Interviewer: The target is a DUF3237 domain-containing protein from Lachnospiraceae.

Target sequence: MNTQLSNLNDSLVSGTEILTIDVLLKEFNEVKGHKGEALMILFDGYCHSEIFDGVILNGGVDTQRQDAGSNLRTLSARYILQGKDFEGKECCIFIENNGTSDGGRFTTTPKILTDSEALKELEDTDLVGSISSTDEEGHIQIHICVK

Starting minibinder: MILRINKEEAKELLDELEEDDEIDFSVLKSPNGKLWVLIEVGNIIFVSPIDDEEIQEKVERLLKRR

This is the structural model for those sequences.
């Protein structure tokens, strides 16, 4: 944790990566139904960032759905991190990243809820997420940046 | 974003991997024993089950090149 931070707003500059989340993919569970398909991607992970240090609680999942005959796929990743904010206080962060894909356009809108007083401004901050792989199989990183 | 793609899209991306050494991929075995290919293109990781003979053959060819 960075004990020199006194106000989260100093870090909320457009383009700043405020959370880097290491995601460990566990399982891909899929149902191909008669009216569409659904995929649930289960994951664990952790976050070691300047503003927050913690782990993903059991239950992290990315749920995807696509109706039969549609080119539109919806995605909703939901997870709770438990750890400590930059003031050293224990807290949780809920992250929901919703998106749609039509094969050519791809949009996501990450949203944050937290019980941390130090991190509460994240609830009102416009965020964008991106993803990258690592050299370790099943290990990806989610980059949450200020829009 | 991790995005599930259909088998036609997966085959097309795997063909592009054979022609372009800069596209990265990996194979993940789920605890239930099923295999999935993960293909990173830009900000997106595309995923597809390896449950089609053509997909399996393409993935095996790519793995042998490493």

Every structure and binding outcome here is predicted, not measured.

The first candidate is Ile2Asn/Pro31Arg. What do those binder residues touch, and what happens?

Designer: Ile2 rests against target Leu25, Ile41 and Ile140, with a backbone hydrogen bond to target Gln64, while Pro31 lies against target Glu27. Predicted affinity falls sharply. No reliable bound arrangement emerges, so new contacts cannot be described. A polar asparagine probably suits that hydrophobic patch poorly, though either substitution could be responsible.

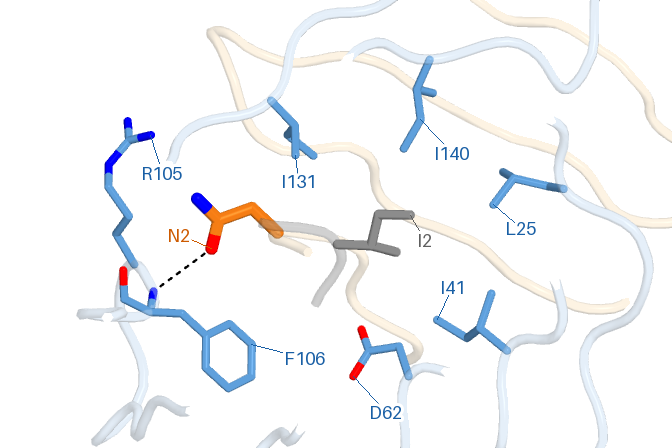
Ile2Asn, with the old side chain gray, the new one orange, and target residues including Leu25, Ile41 and Ile140 blue. Here and below, any dashes link polar atoms that lie close in one sampled model; the discussion ignores those that don't recur across predictions.

Interviewer: Back on the starting sequence, what about Arg4Phe/Asn43Ala?

Designer: Arg4 forms a salt bridge with target Glu30, touches target Leu39 and Arg73, and hydrogen bonds through its backbone to target Gln64. Asn43 grazes target Ser130 and Ile131. The pair is expected to reduce affinity. Phenylalanine keeps the packing but loses the salt bridge and backbone bond, a plausible cause, although the alanine may contribute.

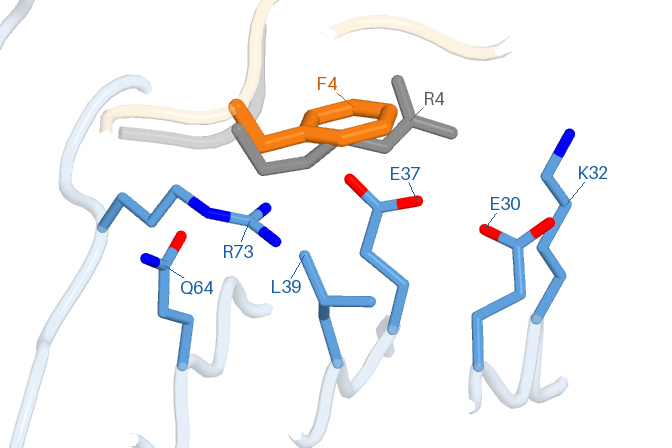
Arg4Phe near target Glu30, Leu39, Gln64 and Arg73.

Interviewer: And Val47Ile?

Designer: Val47, in the binder's third strand, sits against target Phe28. Predicted affinity is essentially unchanged. Isoleucine meets the same ring, and nearby contacts shuffle without evident benefit from the extra carbon. Valine stays.

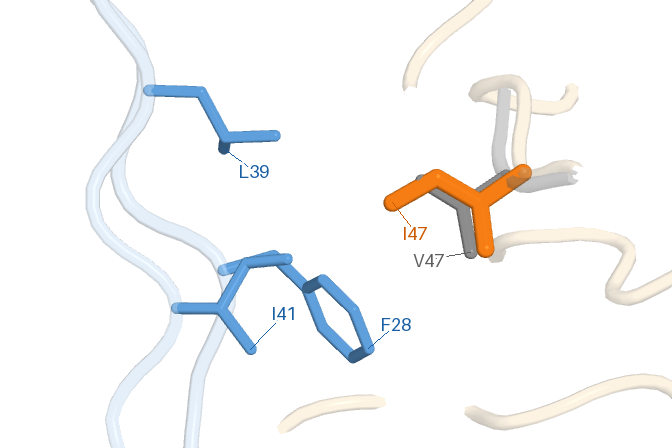
Val47Ile beside target Phe28, Leu39 and Ile41.

Interviewer: What does Ile2Asp do?

Designer: It replaces the isoleucine lying among target Leu25, Ile41 and Ile140. Predicted affinity falls, and the binder cannot be placed with confidence. This time position 2 changes alone, suggesting that the patch needs a nonpolar partner. Burying a carboxylate strips away its water and offers little in return.

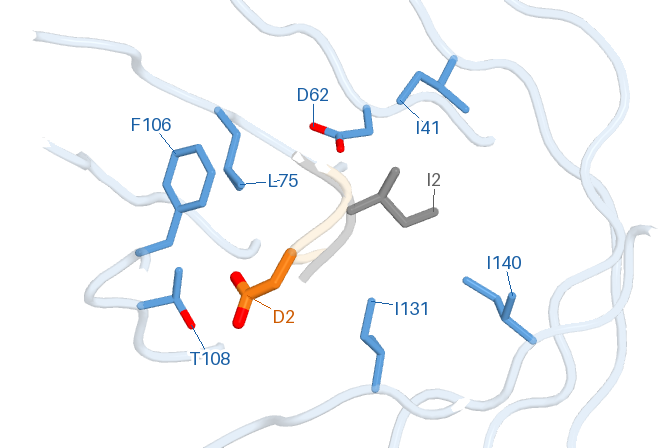
Ile2Asp with target residues including Ile41, Ile131 and Ile140.

Interviewer: How does Ser26Gln fare?

Designer: Ser26, in the first strand, only brushes target Glu137. Expected affinity holds steady. The longer glutamine reaches the backbone of target Gly138, but that hydrogen bond may merely replace one with water. The substitution is not kept.

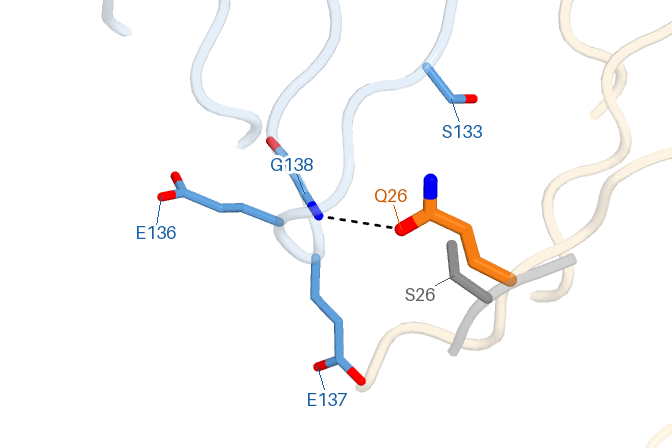
Ser26Gln near target Ser133, Glu136, Glu137 and Gly138.

Interviewer: What about Trp36Ser?

Designer: Trp36, in the second strand, covers target Phe28 and Leu39. This substitution is expected to reduce affinity greatly, and it yields no trustworthy complex. Serine is probably too small and polar to cover that surface, and losing the ring might also unsettle the binder's fold.

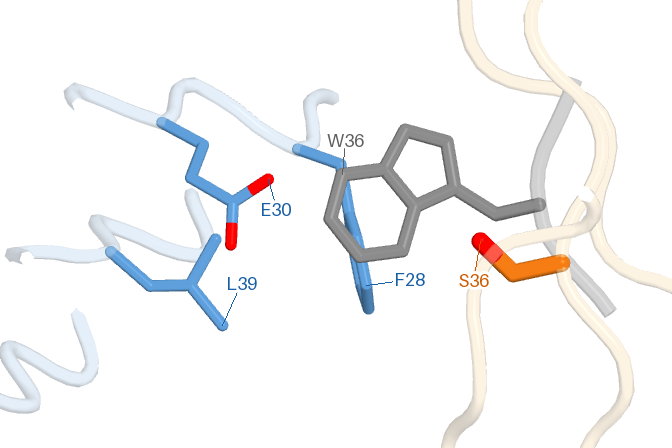
Trp36Ser opposite target Phe28, Glu30 and Leu39.

Interviewer: And Val27Lys/Asn43Thr?

Designer: Both sites are peripheral, with Val27 skimming target Glu137 and Asn43 skimming target Ser130 and Ile131. Predicted affinity falls. Lysine forms no salt bridge with that glutamate, and threonine only grazes the isoleucine. Binder Ser30 loses its hydrogen bond to the backbone of target Phe28, but the contacts offer no clear explanation.

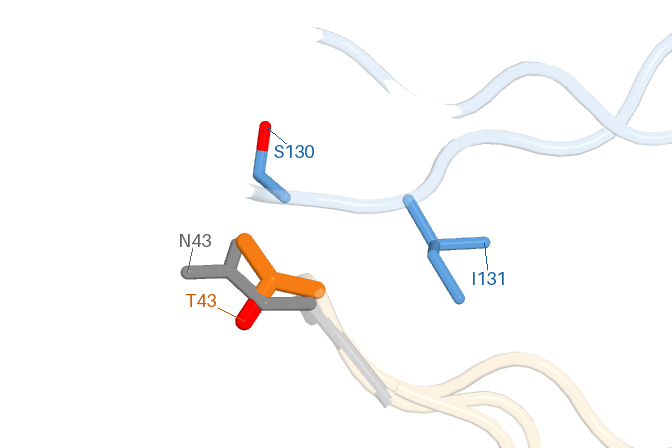
Asn43Thr beside target Ser130 and Ile131.

Interviewer: What happens with Leu28Phe?

Designer: Binder Leu28, in the first strand, contacts the target's own residue 28, a phenylalanine. Predicted affinity rises, and this becomes the working design. The new ring spans target Leu25, Lys26, Phe28 and Gly138, while binder Ser30 and Asn32 gain hydrogen bonds to target Glu27. The broader side chain probably fills this surface better, even though binder Ile2 loses touch with target Leu25 and Ser30 gives up its earlier bond.

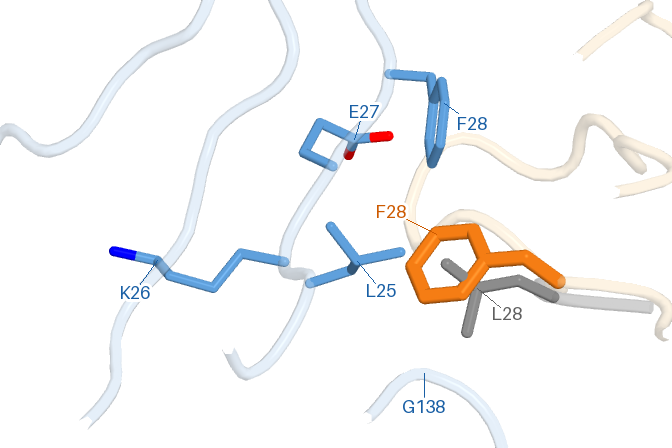
Leu28Phe among target Leu25, Lys26, Glu27, Phe28 and Gly138.

Interviewer: On that background, what does Trp36Tyr do?

Designer: The tryptophan still lies against target Phe28 and Leu39. Little changes in predicted affinity. Tyrosine keeps only the first of those contacts, which, set against the serine result, suggests that an aromatic ring there is sufficient. The working design retains tryptophan.

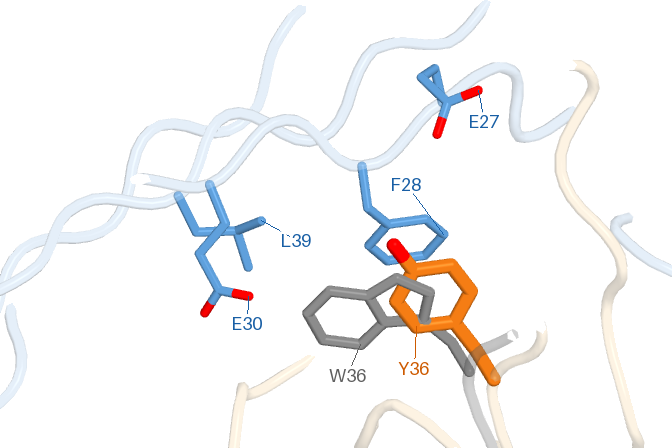
Trp36Tyr near target Glu27, Phe28, Glu30 and Leu39.

Interviewer: And Ile2Pro/Ser30Gln?

Designer: In the working design, Ile2 touches target Ile41, Ile131 and Ile140, with its backbone bonded to target Gln64. Ser30 hydrogen bonds to target Glu27. Together the substitutions are expected to enhance affinity, and both are carried forward.

Proline sits against target Leu25 and Ile140 and preserves the backbone bond. Glutamine lies against target Phe28 and hydrogen bonds to its backbone. Binder Met1 also moves, leaving target Leu75, Phe106 and Thr108 for target Val23, Phe43 and Asp62. Proline may stiffen the terminal loop while staying nonpolar, and glutamine may have a more useful reach, but neither can be credited alone.

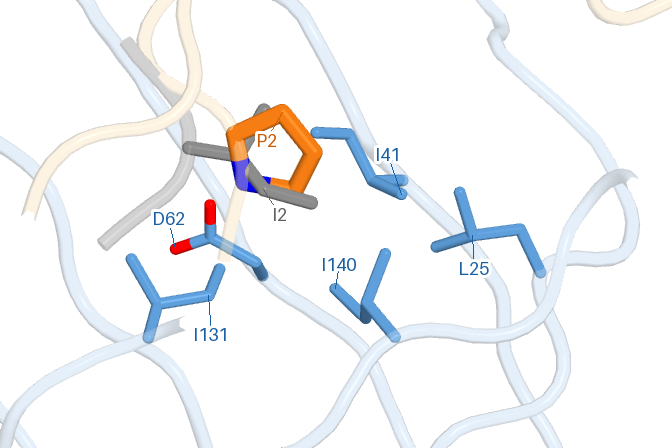
Ile2Pro with target Leu25, Ile41, Asp62, Ile131 and Ile140.

Interviewer: How about Ile5Val/Lys7Ile?

Designer: Neither Ile5, in the opening loop, nor Lys7, in the first helix, consistently touches the target. Predicted affinity falls. Their replacements make no lasting contact either, so the interface does not explain this. An effect on the binder's own structure is possible.

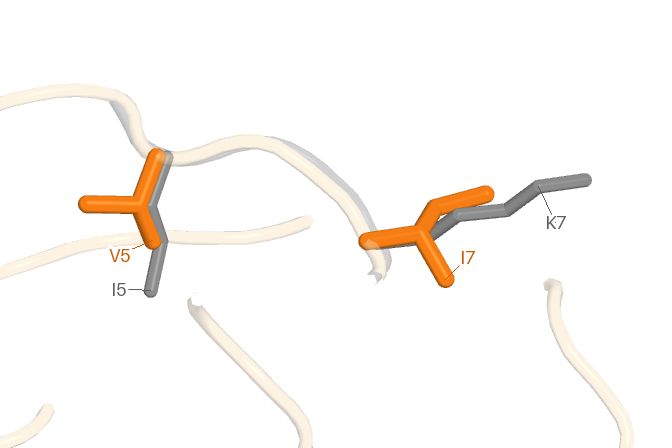
Ile5Val/Lys7Ile, with no target residue close enough to show.

Interviewer: What does Asn43Asp do?

Designer: This loop asparagine now rests on target Ser130. Affinity is expected to stay about level. Aspartate only brushes target Ser130 and Ile131, so the charge seems tolerated at this edge. It is not adopted.

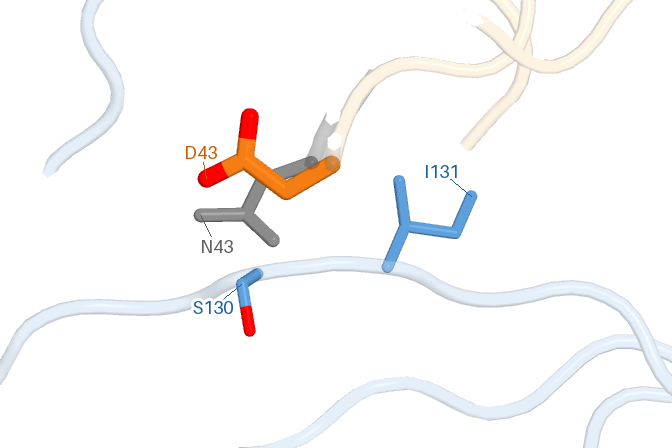
Asn43Asp beside target Ser130 and Ile131.

Interviewer: And Gln56Glu?

Designer: Gln56, in the second helix, has no persistent target partner. Predicted affinity hardly moves. Glutamate finds no partner either, presumably why the charge matters little, and glutamine stays.

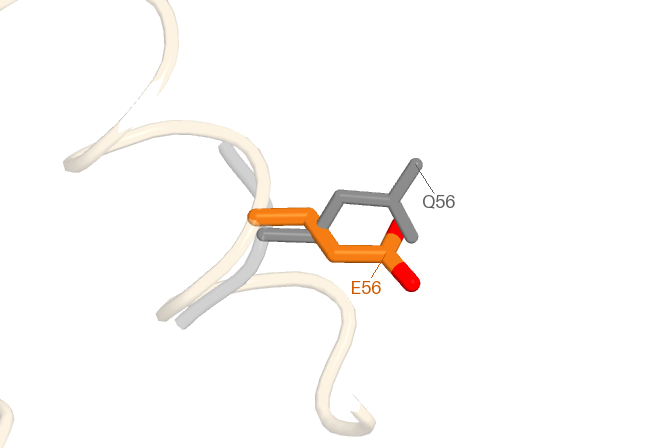
Gln56Glu, with no target residue near enough to draw.

Interviewer: What about the combination Ile44Val/Gln56Glu?

Designer: Ile44, in the third strand, leans on target Phe106, while Gln56 is off the interface. The pair leaves predicted affinity much the same. Valine still reaches that ring and glutamate makes no steady contact, so little appears lost. Neither is kept.

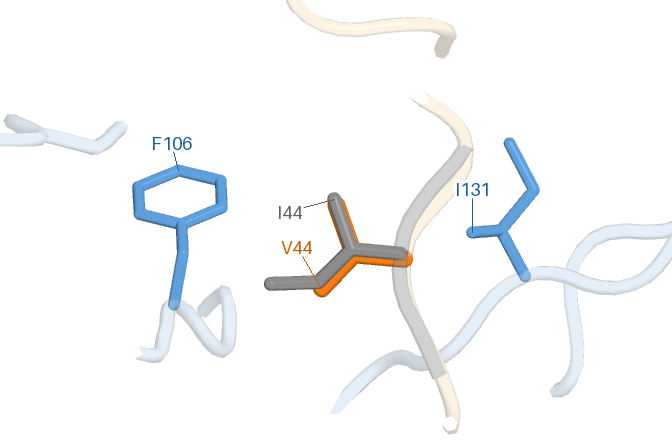
Ile44Val next to target Phe106 and Ile131.

Interviewer: How does Asp24Gly fare?

Designer: Asp24 is in the first strand, without a regular target contact. No appreciable affinity change is predicted. Glycine makes no contact either, and although binder Leu3 slips off target Arg73, the aspartate side chain seems dispensable. The working design is unaltered.

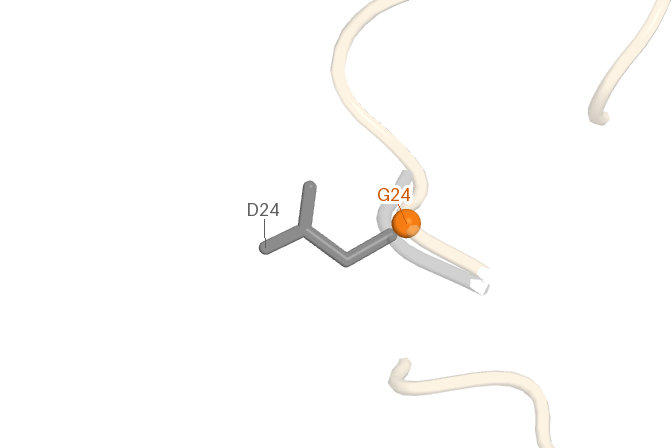
Asp24Gly, with no target residue within drawing range.

Interviewer: And Ile44Val/Ser48His?

Designer: Ile44 contacts target Phe106, whereas Ser48, along the same strand, has no stable partner on the target. Expected affinity is again similar. Valine now only skims target Phe106 and Ile131, and histidine adds no contact, suggesting some latitude in packing at position 44. Neither carries forward.

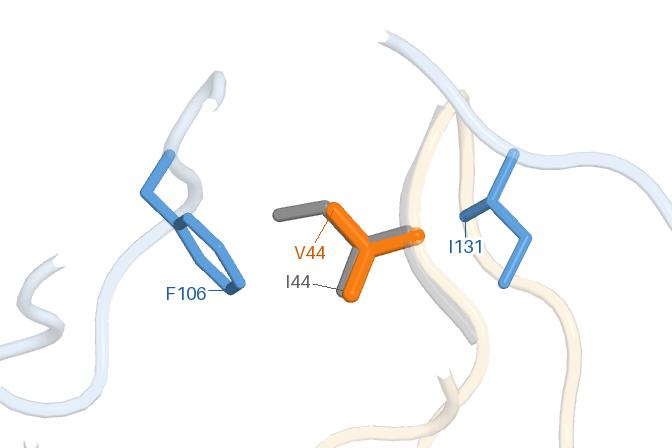
Ile44Val in this candidate, with target Phe106 and Ile131.

Interviewer: What happens with Phe28Ile on the binder?

Designer: That phenylalanine spans target Leu25, Lys26, Phe28 and Gly138. Replacing it is expected to reduce affinity. Isoleucine misses target Lys26 while keeping the others. Like the original leucine, it probably covers this surface less fully than a flat ring does.

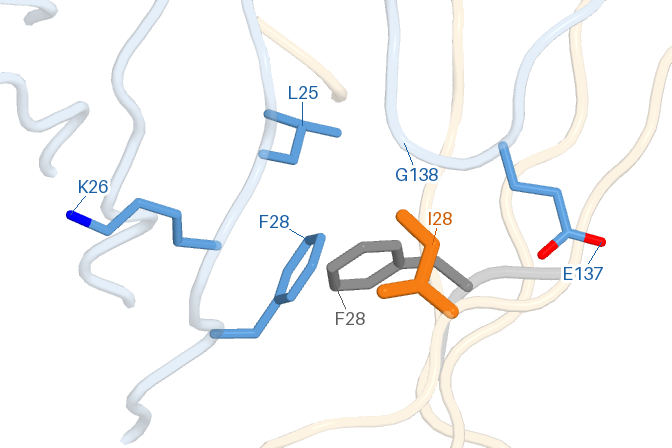
Phe28Ile among target Leu25, Lys26, Phe28, Glu137 and Gly138.

Interviewer: And Gln30Phe?

Designer: Gln30 lies against target Phe28 and hydrogen bonds to its backbone. Predicted affinity falls steeply. The new ring touches target Leu25, Lys26, Glu27 and Phe28 but cannot make that bond. Meanwhile, binder Phe28 loses target Leu25 and Lys26, and binder Pro2 also loses target Leu25. The neighbouring binder rings appear to compete for the same surface.

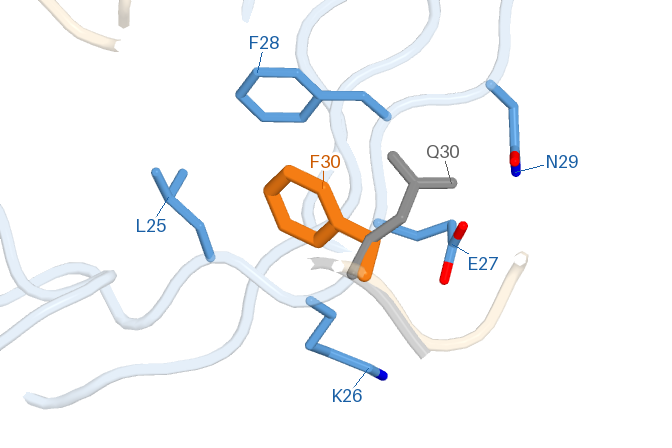
Gln30Phe beside target Leu25, Lys26, Glu27, Phe28 and Asn29.

Interviewer: Which design comes out best overall?

Designer: The one carrying Ile2Pro/Leu28Phe/Ser30Gln. Its predicted affinity is far above that of the starting design, and its interface is modelled with confidence.

Final sequence: MPLRINKEEAKELLDELEEDDEIDFSVFKQPNGKLWVLIEVGNIIFVSPIDDEEIQEKVERLLKRR

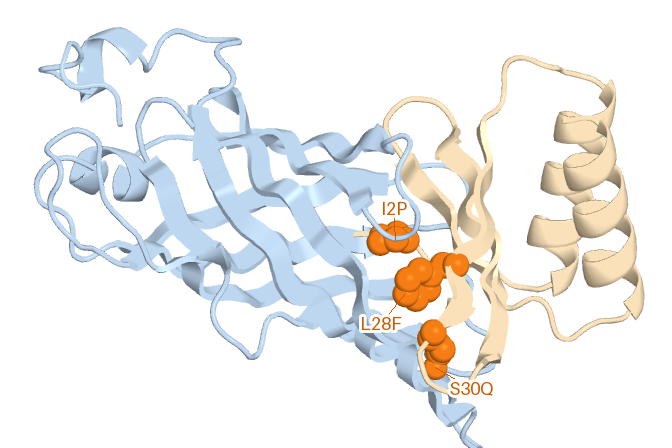
The final complex, with the target pale blue, the binder pale orange, and the Ile2Pro/Leu28Phe/Ser30Gln side chains as orange spheres.

Interviewer: So what does this target want from a binder?

Designer: The predictions favor nonpolar coverage of its strands, supported by well-placed polar contacts. Binder position 28 does best with phenylalanine, reaching across target Leu25, Lys26 and Phe28. Position 36 favors an aromatic, either tryptophan or tyrosine, against target Phe28. Position 2 favors a nonpolar residue near target Ile140, and the best combination pairs proline there with glutamine at 30, bonded to the target's backbone.

Binder Arg4 appears worth keeping for its salt bridge to target Glu30. Positions 44 and 47 accept isoleucine or valine against target Phe106 and Phe28, respectively. Binder Met1, Leu3 and Ile45 add packing, and Glu40 hydrogen bonds to target Ser133, though no candidate tests them.

The predictions argue against aspartate, and probably other polar residues, at 2, serine at 36, a smaller aliphatic side chain at 28, and a competing ring at 30. Positions with little or no target contact often tolerate substitution, but changing them brings no predicted gain here and sometimes a loss.